Engineer: What is the target, and what do we start from?

Analyst: It is an IS110 family transposase from Eubacteriales, possibly only one domain of it; such enzymes move mobile DNA. The binder is a nanobody. Its structures and its rankings against this target are all computed; no laboratory has measured any of them.

Engineer: These are the sequences, each numbered straight along the chain.
Target: MIKENFIYVGIDLHKETHTAVMIDCYNQKLGEITFPNRPADFPKLVTKVKKCNTDGKEVVYGLENAYGYGRALAVWLIDKGYLVKDVNTAISHRQAKHRGAMYRKSDSDDVEAIALATLNMLDKLPNACPNDAY
Starting design: QVQLVETGGGLVQAGGSLRLSCATSGFDVDDQRVGWYRQAPGKERELVASIRISGSTNYADSVKGRFTISRDNAKNTISLEMNSLKPDDTAVYYCNIIYYGLIRPGNWGQGTQVTVSS

Backbone model:
Amino acid sequence: MIKENFIYVGIDLHKETHTAVMIDCYNQKLGEITFPNRPADFPKLVTKVKKCNTDGKEVVYGLENAYGYGRALAVWLIDKGYLVKDVNTAISHRQAKHRGAMYRKSDSDDVEAIALATLNMLDKLPNACPNDAY
Amino acid sequence: QVQLVETGGGLVQAGGSLRLSCATSGFDVDDQRVGWYRQAPGKERELVASIRISGSTNYADSVKGRFTISRDNAKNTISLEMNSLKPDDTAVYYCNIIYYGLIRPGNWGQGTQVTVSS
């Protein structure tokens, strides 16, 4: 099954920082990282993913909101040749703003859902195309 | 910013050897599944050799035992050692990152011509 060839990196994208969670095909957590939304800090994500990828599997990045706050990260990842999926259609209900702006159960719950959506819907998710907006 | 430049092709007699090289920029070759494709006139581009992030390699049946893929992250290169060449190996050879899925975005290099005479 193709899903066993990958680790899945779900990324929850915010104005000032991004949070990423890495899972395997069995939804086992491999690690997490929070890093600033600045291009100079984006390599920290890749370094952490390499460290968590002990089996040398291919990597899929699942980004929610790749056309908003995550556009710079999405473009940077794509320019580096990484596989980036747009998870907006799978996760839009989790962005329900009626649940309160400052408190969610936790940011890790949101990012874990994005990673899980990337795993479960790998064959159905579109590639992120942030440059098409130009 | 992925860029790929293939070199090392040429004219060689059947049974001969060539070593192809792929100069890469914009990514680390250890961070991607990478491979060599070939395209003969009038045919579709086909994958002939690949190397996974883990270092595990795969080969098309038509080249298994004759071709060897390798990578060197310090030099940003992907190489293809080709031995016991046959006329059927005549093609333009390309290196690239290997993506899963139907859409294959990204840049192809110009390729390098390998011609094997009988």
């Amino acid at each position: 099954m193709i899903k066993e060839n990958f680790i899945y990196v779900g990324i929850d994208l915010h104005k000032e920082t991004h949070t990423a969670v890495m899972i395997d095909c069995y939804n086992q957590k491999l690690g997490e990282i929070t890093f600033p939304n600045r291009p100079a800090d984006f390599p920290k994500l890749v370094t952490k993913v390499k460290k968590c990828n002990t089996d040398g599997k291919e990597v899929v990045y699942g980004l929610e909101n790749a056309y908003g706050y995550g556009r710079a990260l999405a473009v940077w990842l794509i320019d580096k040749g990484y596989l980036v999926k747009d998870v907006n259609t799978a996760i839009s209900h989790r962005q329900a703003k009626h649940r309160g702006a400052m408190y969610r159960k936790s940011d890790s719950d949101d990012v874990e859902a994005i990673a899980l959506a990337t795993l479960n819907m790998l064959d159905k998710l579109p590639n992120a195309c942030p440059n098409d907006a130009y | 910013q992925v860029q790929l430049v293939e070199t090392g092709g040429g004219l060689v007699q059947a049974g001969g050897s060539l070593r192809l090289s792929c100069a890469t920029s914009g990514f680390d070759v250890d961070d991607q599944r990478v491979g060599w494709y070939r395209q003969a006139p009038g045919k579709e581009r086909e994958l002939v050799a690949s190397i996974r992030i883990s270092g595990s390699t795969n080969y098309a049946d038509s080249v298994k035992g004759r071709f060897t893929i390798s990578r060197d992250n310090a030099k940003n290169t992907i190489s293809l050692e080709m031995n016991s060449l046959k006329p059927d190996d005549t093609a333009v050879y390309y290196c690239n990152i290997i993506y899963y899925g139907l859409i294959r975005p990204g840049n192809w290099g110009q390729g390098t011509q390998v011609t094997v005479s009988s």

Engineer: Where does the starting design sit?

Analyst: Its CDR1 holds D28 and D31 to the target's K50 by salt bridges, with R33 over the target's E58. In CDR2, R52 makes a salt bridge with E58, I53 covers G56 and E58, and S54 pairs backbone to backbone with G56. In CDR3, I97 and Y99 meet the target's G81, and Y100 lies on I2 and F6. Framework residues Q1 and V2 pair with the backbone of D79.

Engineer: The first candidate has D28F in CDR1, R52S in CDR2 and Y100F in CDR3. How does it fare?

Analyst: It ranks worse, so the starting design stays. D28 and R52 each had a salt bridge, to the target's K50 and E58, and neither phenylalanine nor serine carries a charge to replace it. That is a likely reason, though the model gives no trustworthy placement for the new side chains and the three replacements can't be separated.

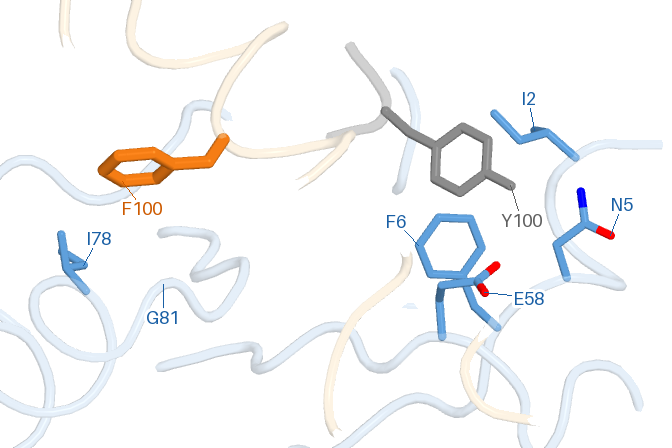
Y100F near the target's I2, N5, F6 and E58, laid onto the earlier design's pose, with the old side chain gray, the new one orange and the target blue. These views use one predicted model apiece and draw its polar contacts as dashes; a bond that most other predictions lack is treated as absent in the text.

Engineer: Next, I53P and S54N in CDR2, with Y100G in CDR3?

Analyst: This candidate ranks worse too, and the starting design remains the base. Y100 covered the target's I2 and F6; glycine has no side chain to do so, which may be part of the cost. I53 and S54 both touched G56, and their replacements have no reliable modelled position, so the blame can't be divided.

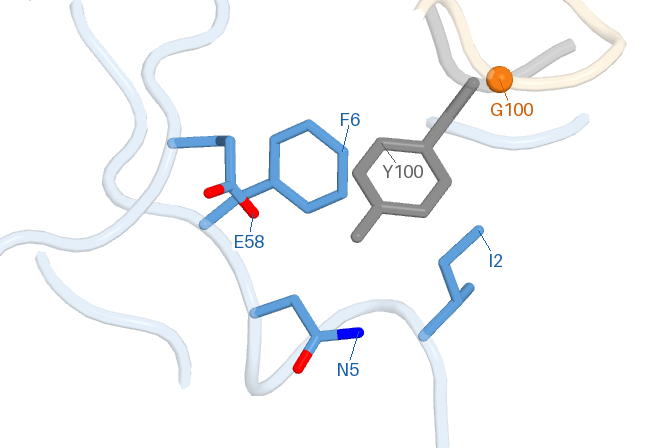
Y100G near the target's I2, N5, F6 and E58, laid onto the earlier design's pose.

Engineer: What about F27W in CDR1 with I97V in CDR3?

Analyst: Predicted affinity falls a long way, and nothing carries forward. F27 only grazed the target's K80, while I97 sat against G81. Both replacements are fairly conservative, and without a dependable pose the contacts don't explain so large a drop.

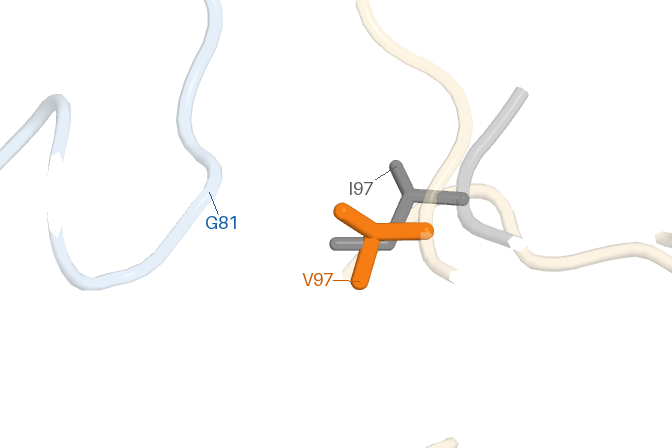
I97V beside the target's G81.

Engineer: And Q32R in CDR1 with I98V and Y100L in CDR3?

Analyst: Far worse; the starting design holds. The side chain of Q32 bonded to the backbone of the target's G81 and lay against Y82, Y100 covered I2 and F6, and I98 had no steady contact. The new arrangement is unresolved, so the contacts can't say which replacement does the harm.

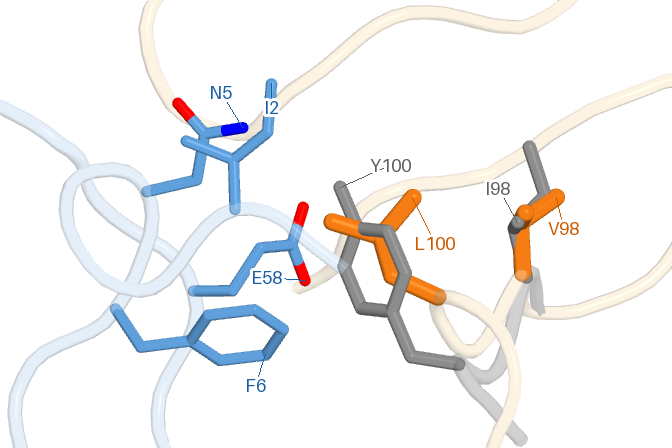
Y100L and I98V near the target's I2, N5, F6 and E58.

Engineer: Then R33N in CDR1 with Y99L in CDR3?

Analyst: It ranks far worse and is dropped. R33 lay over the target's E58, and Y99 touched G81 while its side chain bonded to that residue's backbone. Asparagine is smaller than arginine and leucine can't form a side-chain hydrogen bond, so lost contact is a plausible cause. The model doesn't place either newcomer with confidence.

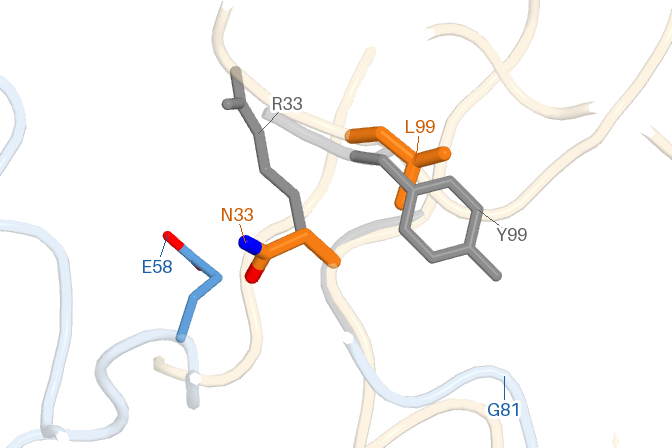
Y99L and R33N near the target's E58 and G81, laid onto the earlier design's pose.

Engineer: Q32R returns, now with Y100R. What happens?

Analyst: Predicted affinity falls, and the starting design is still the base. At position 100, a charged arginine replaces an aromatic ring that lay on the target's nonpolar I2 and F6, probably a poor match. Q32R may contribute as well; the uncertain pose leaves that open.

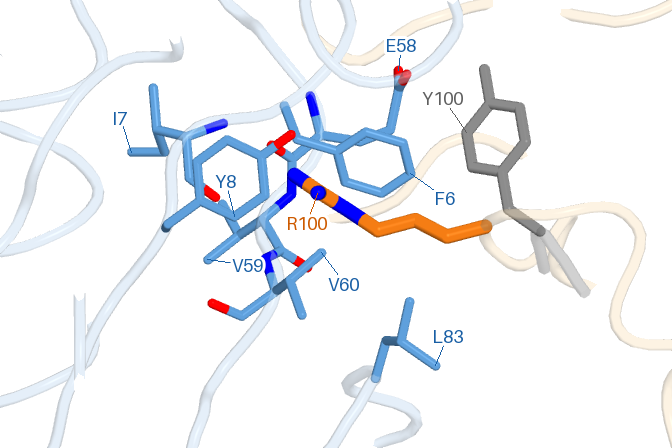
Y100R near the target's F6, E58, V59 and L83, laid onto the earlier design's pose.

Engineer: Now R33Y in CDR1 with I53V in CDR2?

Analyst: This one ranks better and becomes the best design so far. Y33 still covers the target's E58, as R33 did. V53 touches G56, K57 and E58, and its backbone now bonds to E58. Elsewhere, L102 gains L83 while Y99 loses its packing against G81. The wider CDR2 contact may help, but the two replacements share the credit.

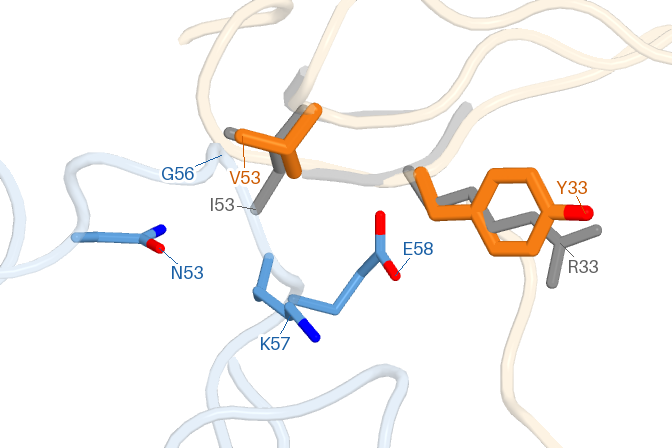
I53V and R33Y near the target's N53, G56, K57 and E58.

Engineer: On that design, S54N, Y99L and Y100G?

Analyst: It ranks level, so the best design so far is unchanged. N54 keeps the backbone pairing with the target's G56. Y99 gives up its bond to the backbone of G81 and its contact with L83, but L99 reaches F6. G100 loses the contacts Y100 had with I2, N5, F6 and E58, including a hydrogen bond to E58. The binder also shifts, so gains and losses may roughly cancel.

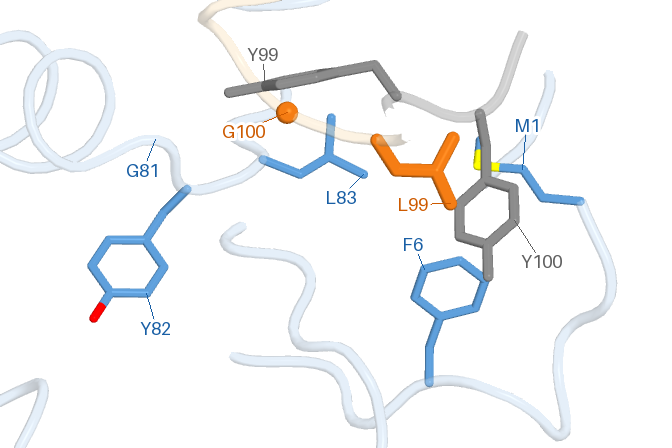
Y100G and Y99L near the target's M1, F6, G81, Y82 and L83, with the old binder laid onto the new pose.

Engineer: What do D30N in CDR1 and R52P in CDR2 do?

Analyst: They rank far worse together. D30 had no steady contact at this stage, whereas R52 held its salt bridge to the target's E58. Proline is uncharged and can't restore it, the likelier source of the loss, though the pair isn't separated here and the pose is unreliable.

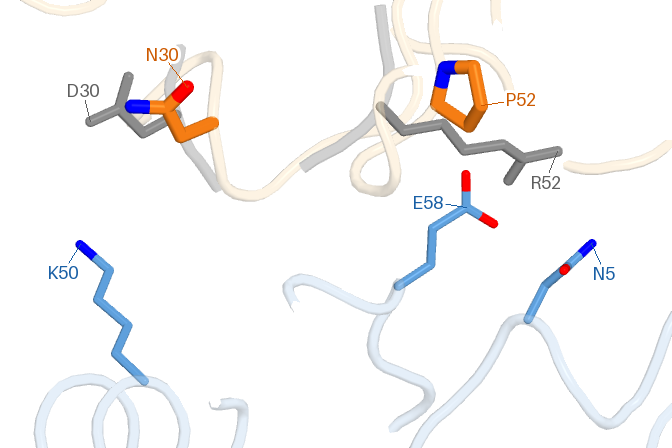
R52P and D30N near the target's N5, K50 and E58.

Engineer: And R52N by itself?

Analyst: Far worse again, this time with only one replacement to blame. Asparagine is polar but neutral, so it can't keep the salt bridge to the target's E58. That probably matters, even though its own modelled position is uncertain.

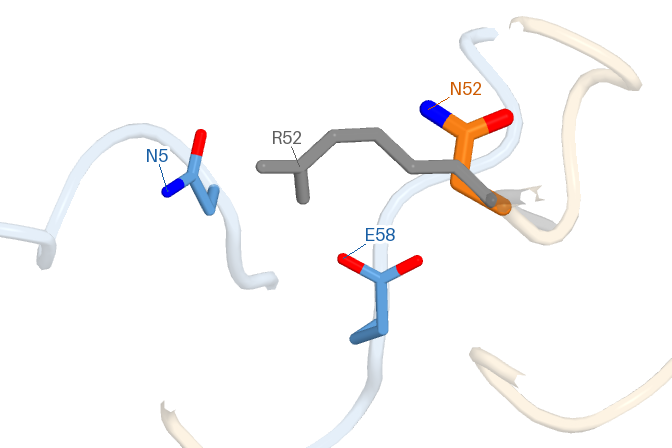
R52N near the target's N5 and E58, laid onto the earlier design's pose.

Engineer: Q32K alone, in CDR1?

Analyst: It ranks better and is carried forward. The side chain of Q32 bonded to the backbone of the target's G81; that of K32 bonds to the backbone of K80 and also rests on G81 and Y82. Around it, F27 gains K80, and D30 takes over a salt bridge to K50 that D31 gives up, though D31 now touches Y82. S54 loses packing on G56 and Y99 its bond to G81. The longer reach of lysine may help.

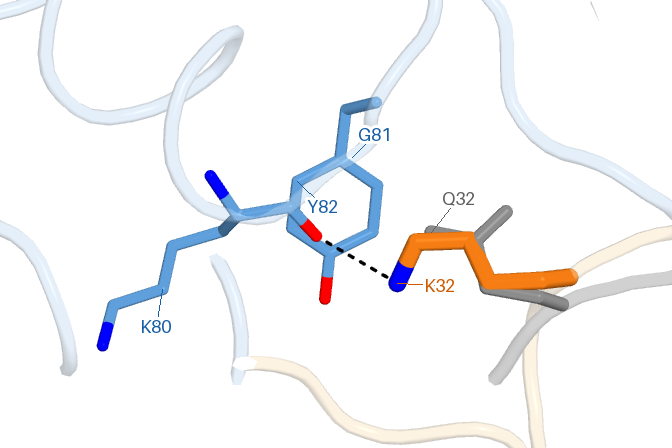
Q32K near the target's K80, G81 and Y82.

Engineer: With K32 in place, D30N and R104Y?

Analyst: Predicted affinity drops sharply, and the K32 design stays. Neutral N30 loses the salt bridge to the target's K50, but D31 picks one up, and Y99 regains its bond to the backbone of G81. Y104, like R104 before it, has only marginal contact. The binder shifts, and these contacts don't fully account for the size of the fall.

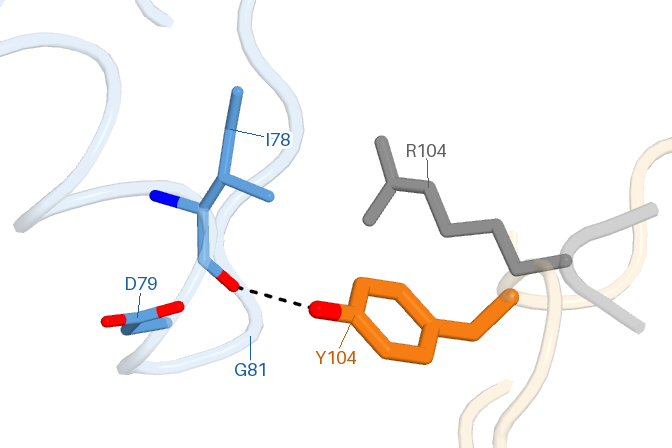
R104Y near the target's I78, D79 and G81, with the old binder laid onto the new pose.

Engineer: R52Y alone?

Analyst: It ranks far worse. R52 touched the target's N5 and held the salt bridge to E58. Tyrosine offers size and an aromatic ring but no positive charge, which is probably what E58 misses. Its placement isn't trustworthy.

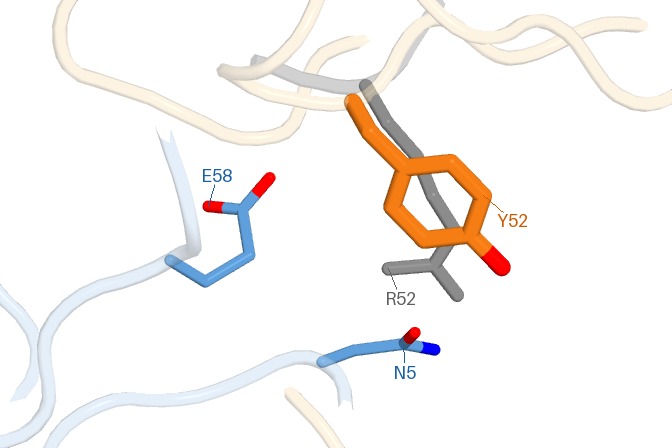
R52Y near the target's N5 and E58.

Engineer: D28E, V53K and Y100M, one in each CDR?

Analyst: Far worse, so nothing is kept. D28E preserves the negative charge that faced the target's K50. V53K swaps a small nonpolar side chain for a positive one beside K57, where repulsion is possible. Y100 touched M1, F6 and L83 and bonded to E58, a bond methionine is ill suited to make. With no clear pose, the share of each is unknown.

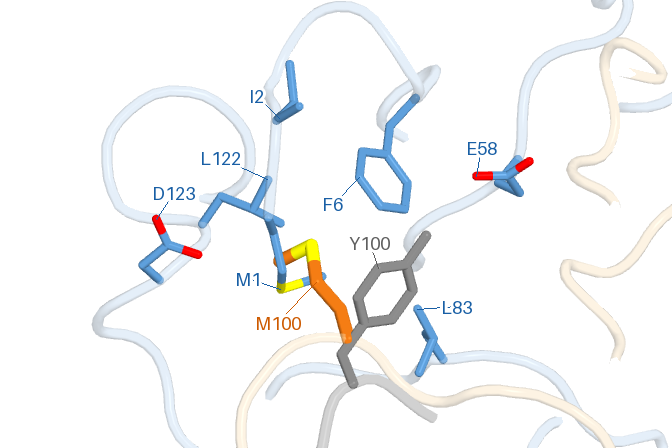
Y100M near the target's M1, I2, F6, E58 and L83, laid onto the earlier design's pose.

Engineer: R52T with V53E, both in CDR2?

Analyst: Another large fall. R52 had its salt bridge to the target's E58, and V53 lay against G56, K57 and E58. The pair removes a positive charge and adds a negative one near E58, so attraction probably gives way to repulsion. The modelled position is too uncertain to confirm it.

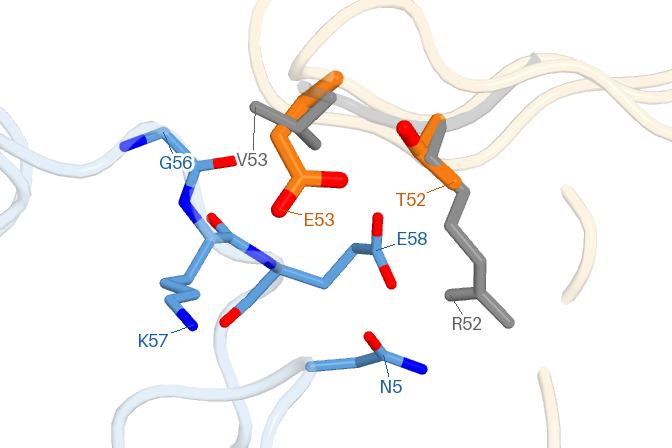
V53E and R52T near the target's N5, G56, K57 and E58, laid onto the earlier design's pose.

Engineer: S54F alone?

Analyst: Far worse, and here the single replacement is responsible. S54 pairs backbone to backbone with the target's G56. Phenylalanine is much bulkier than serine and may crowd that close approach, though the model doesn't settle where it goes.

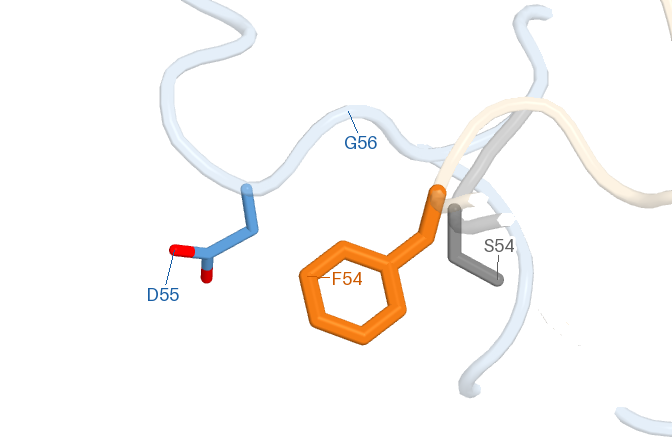
S54F near the target's D55 and G56.

Engineer: D30W, V53N and I97H?

Analyst: It ranks far worse. W30 touches the target's K50 but can't form the salt bridge D30 had. N53 keeps only G56, losing K57 and E58, and H97 scarcely meets G81. The binder shifts: R104 gains a salt bridge to D79, but V2 loses its pairing there, K32 its bond to K80 and D31 its contact with K50. The broad loss of contacts fits the fall without singling out one replacement.

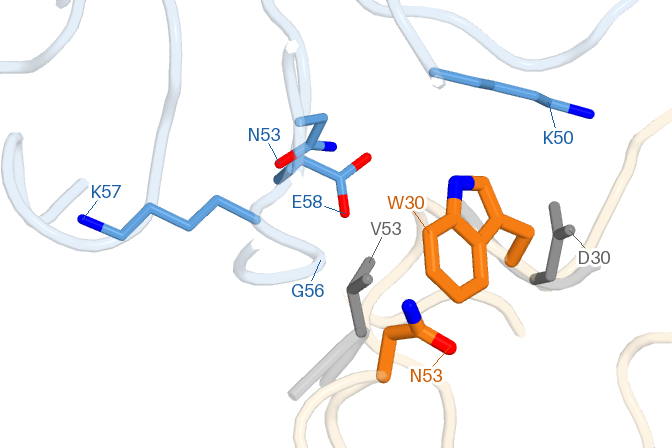
V53N and D30W near the target's K50, N53, G56, K57 and E58.

Engineer: And Y100L, R104Y and G106R, all in CDR3?

Analyst: This candidate ranks better and replaces the best design so far. L100 gives up the bond to the target's E58 and settles on I2, N5 and F6, a mostly nonpolar patch that probably suits leucine. Y104 and R106 have no steady contact. As the binder shifts, R52 bonds to N5, Y99 regains its bond to G81 and L102 reaches F6. The three replacements came together, so leucine can't take all the credit.

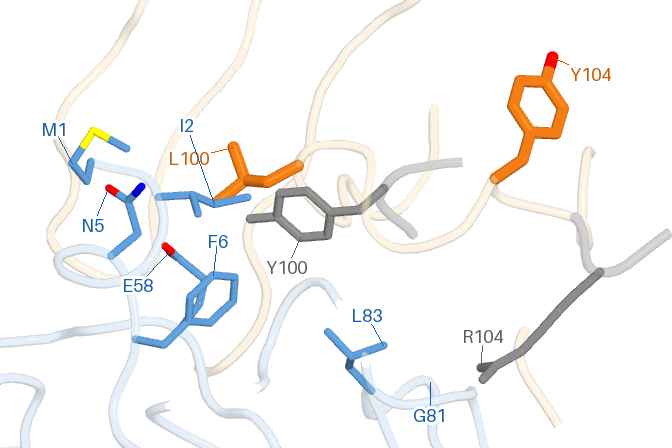
Y100L and R104Y near the target's I2, N5, F6, E58 and L83.

Engineer: So which design ends up best overall?

Analyst: That last one. It carries R33Y, I53V, Q32K, Y100L, R104Y and G106R, and it ranks far better than the starting design, with a confidently predicted interface.
Final design: QVQLVETGGGLVQAGGSLRLSCATSGFDVDDKYVGWYRQAPGKERELVASIRVSGSTNYADSVKGRFTISRDNAKNTISLEMNSLKPDDTAVYYCNIIYLGLIYPRNWGQGTQVTVSS

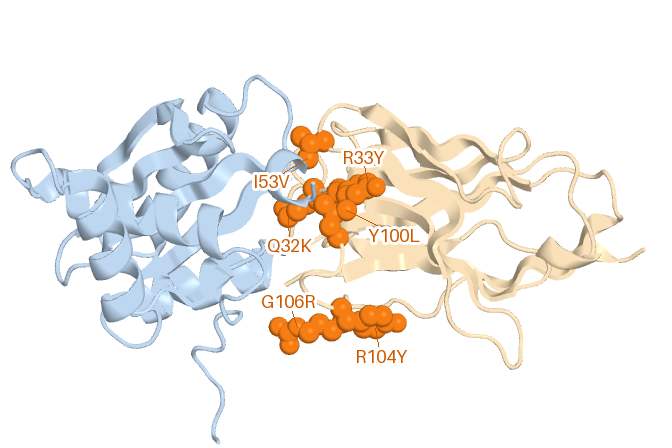
The whole final complex, with the target pale blue, the binder pale orange, and the side chains that differ from the start as orange spheres.

Engineer: What does this target want from a binder?

Analyst: The predictions most clearly favor arginine at 52, facing the target's E58. Asparagine and tyrosine each fail there alone, and serine, proline and threonine fail in company. Avoid giving up that positive charge.

At 54, keep the side chain small beside G56: phenylalanine alone is costly, while asparagine appears in one losing set and one level one. At 53, valine suits the G56 to E58 stretch in the final design; proline, lysine, glutamate and asparagine all appear only in losing sets.

In CDR1, acidic residues at 28, 30 and 31 surround K50. Every set that changes 28 or 30 loses, even the one with D28E, but none isolates those positions. Lysine at 32 helps by itself, whereas arginine there sits in two losing sets, so positive charge alone isn't the rule. Tyrosine at 33 covers E58 in the final design, though its gain came with I53V.

In CDR3, nonpolar side chains at 100 and 102 cover I2 and F6. Leucine at 100 lost in one set and won in another, so its value seems to depend on its surroundings; arginine there looks a poor choice. Tyrosine at 99 is worth keeping for its bond to G81, although leucine ranked level in one set. The roles of 104 and 106 remain unexplained by contacts.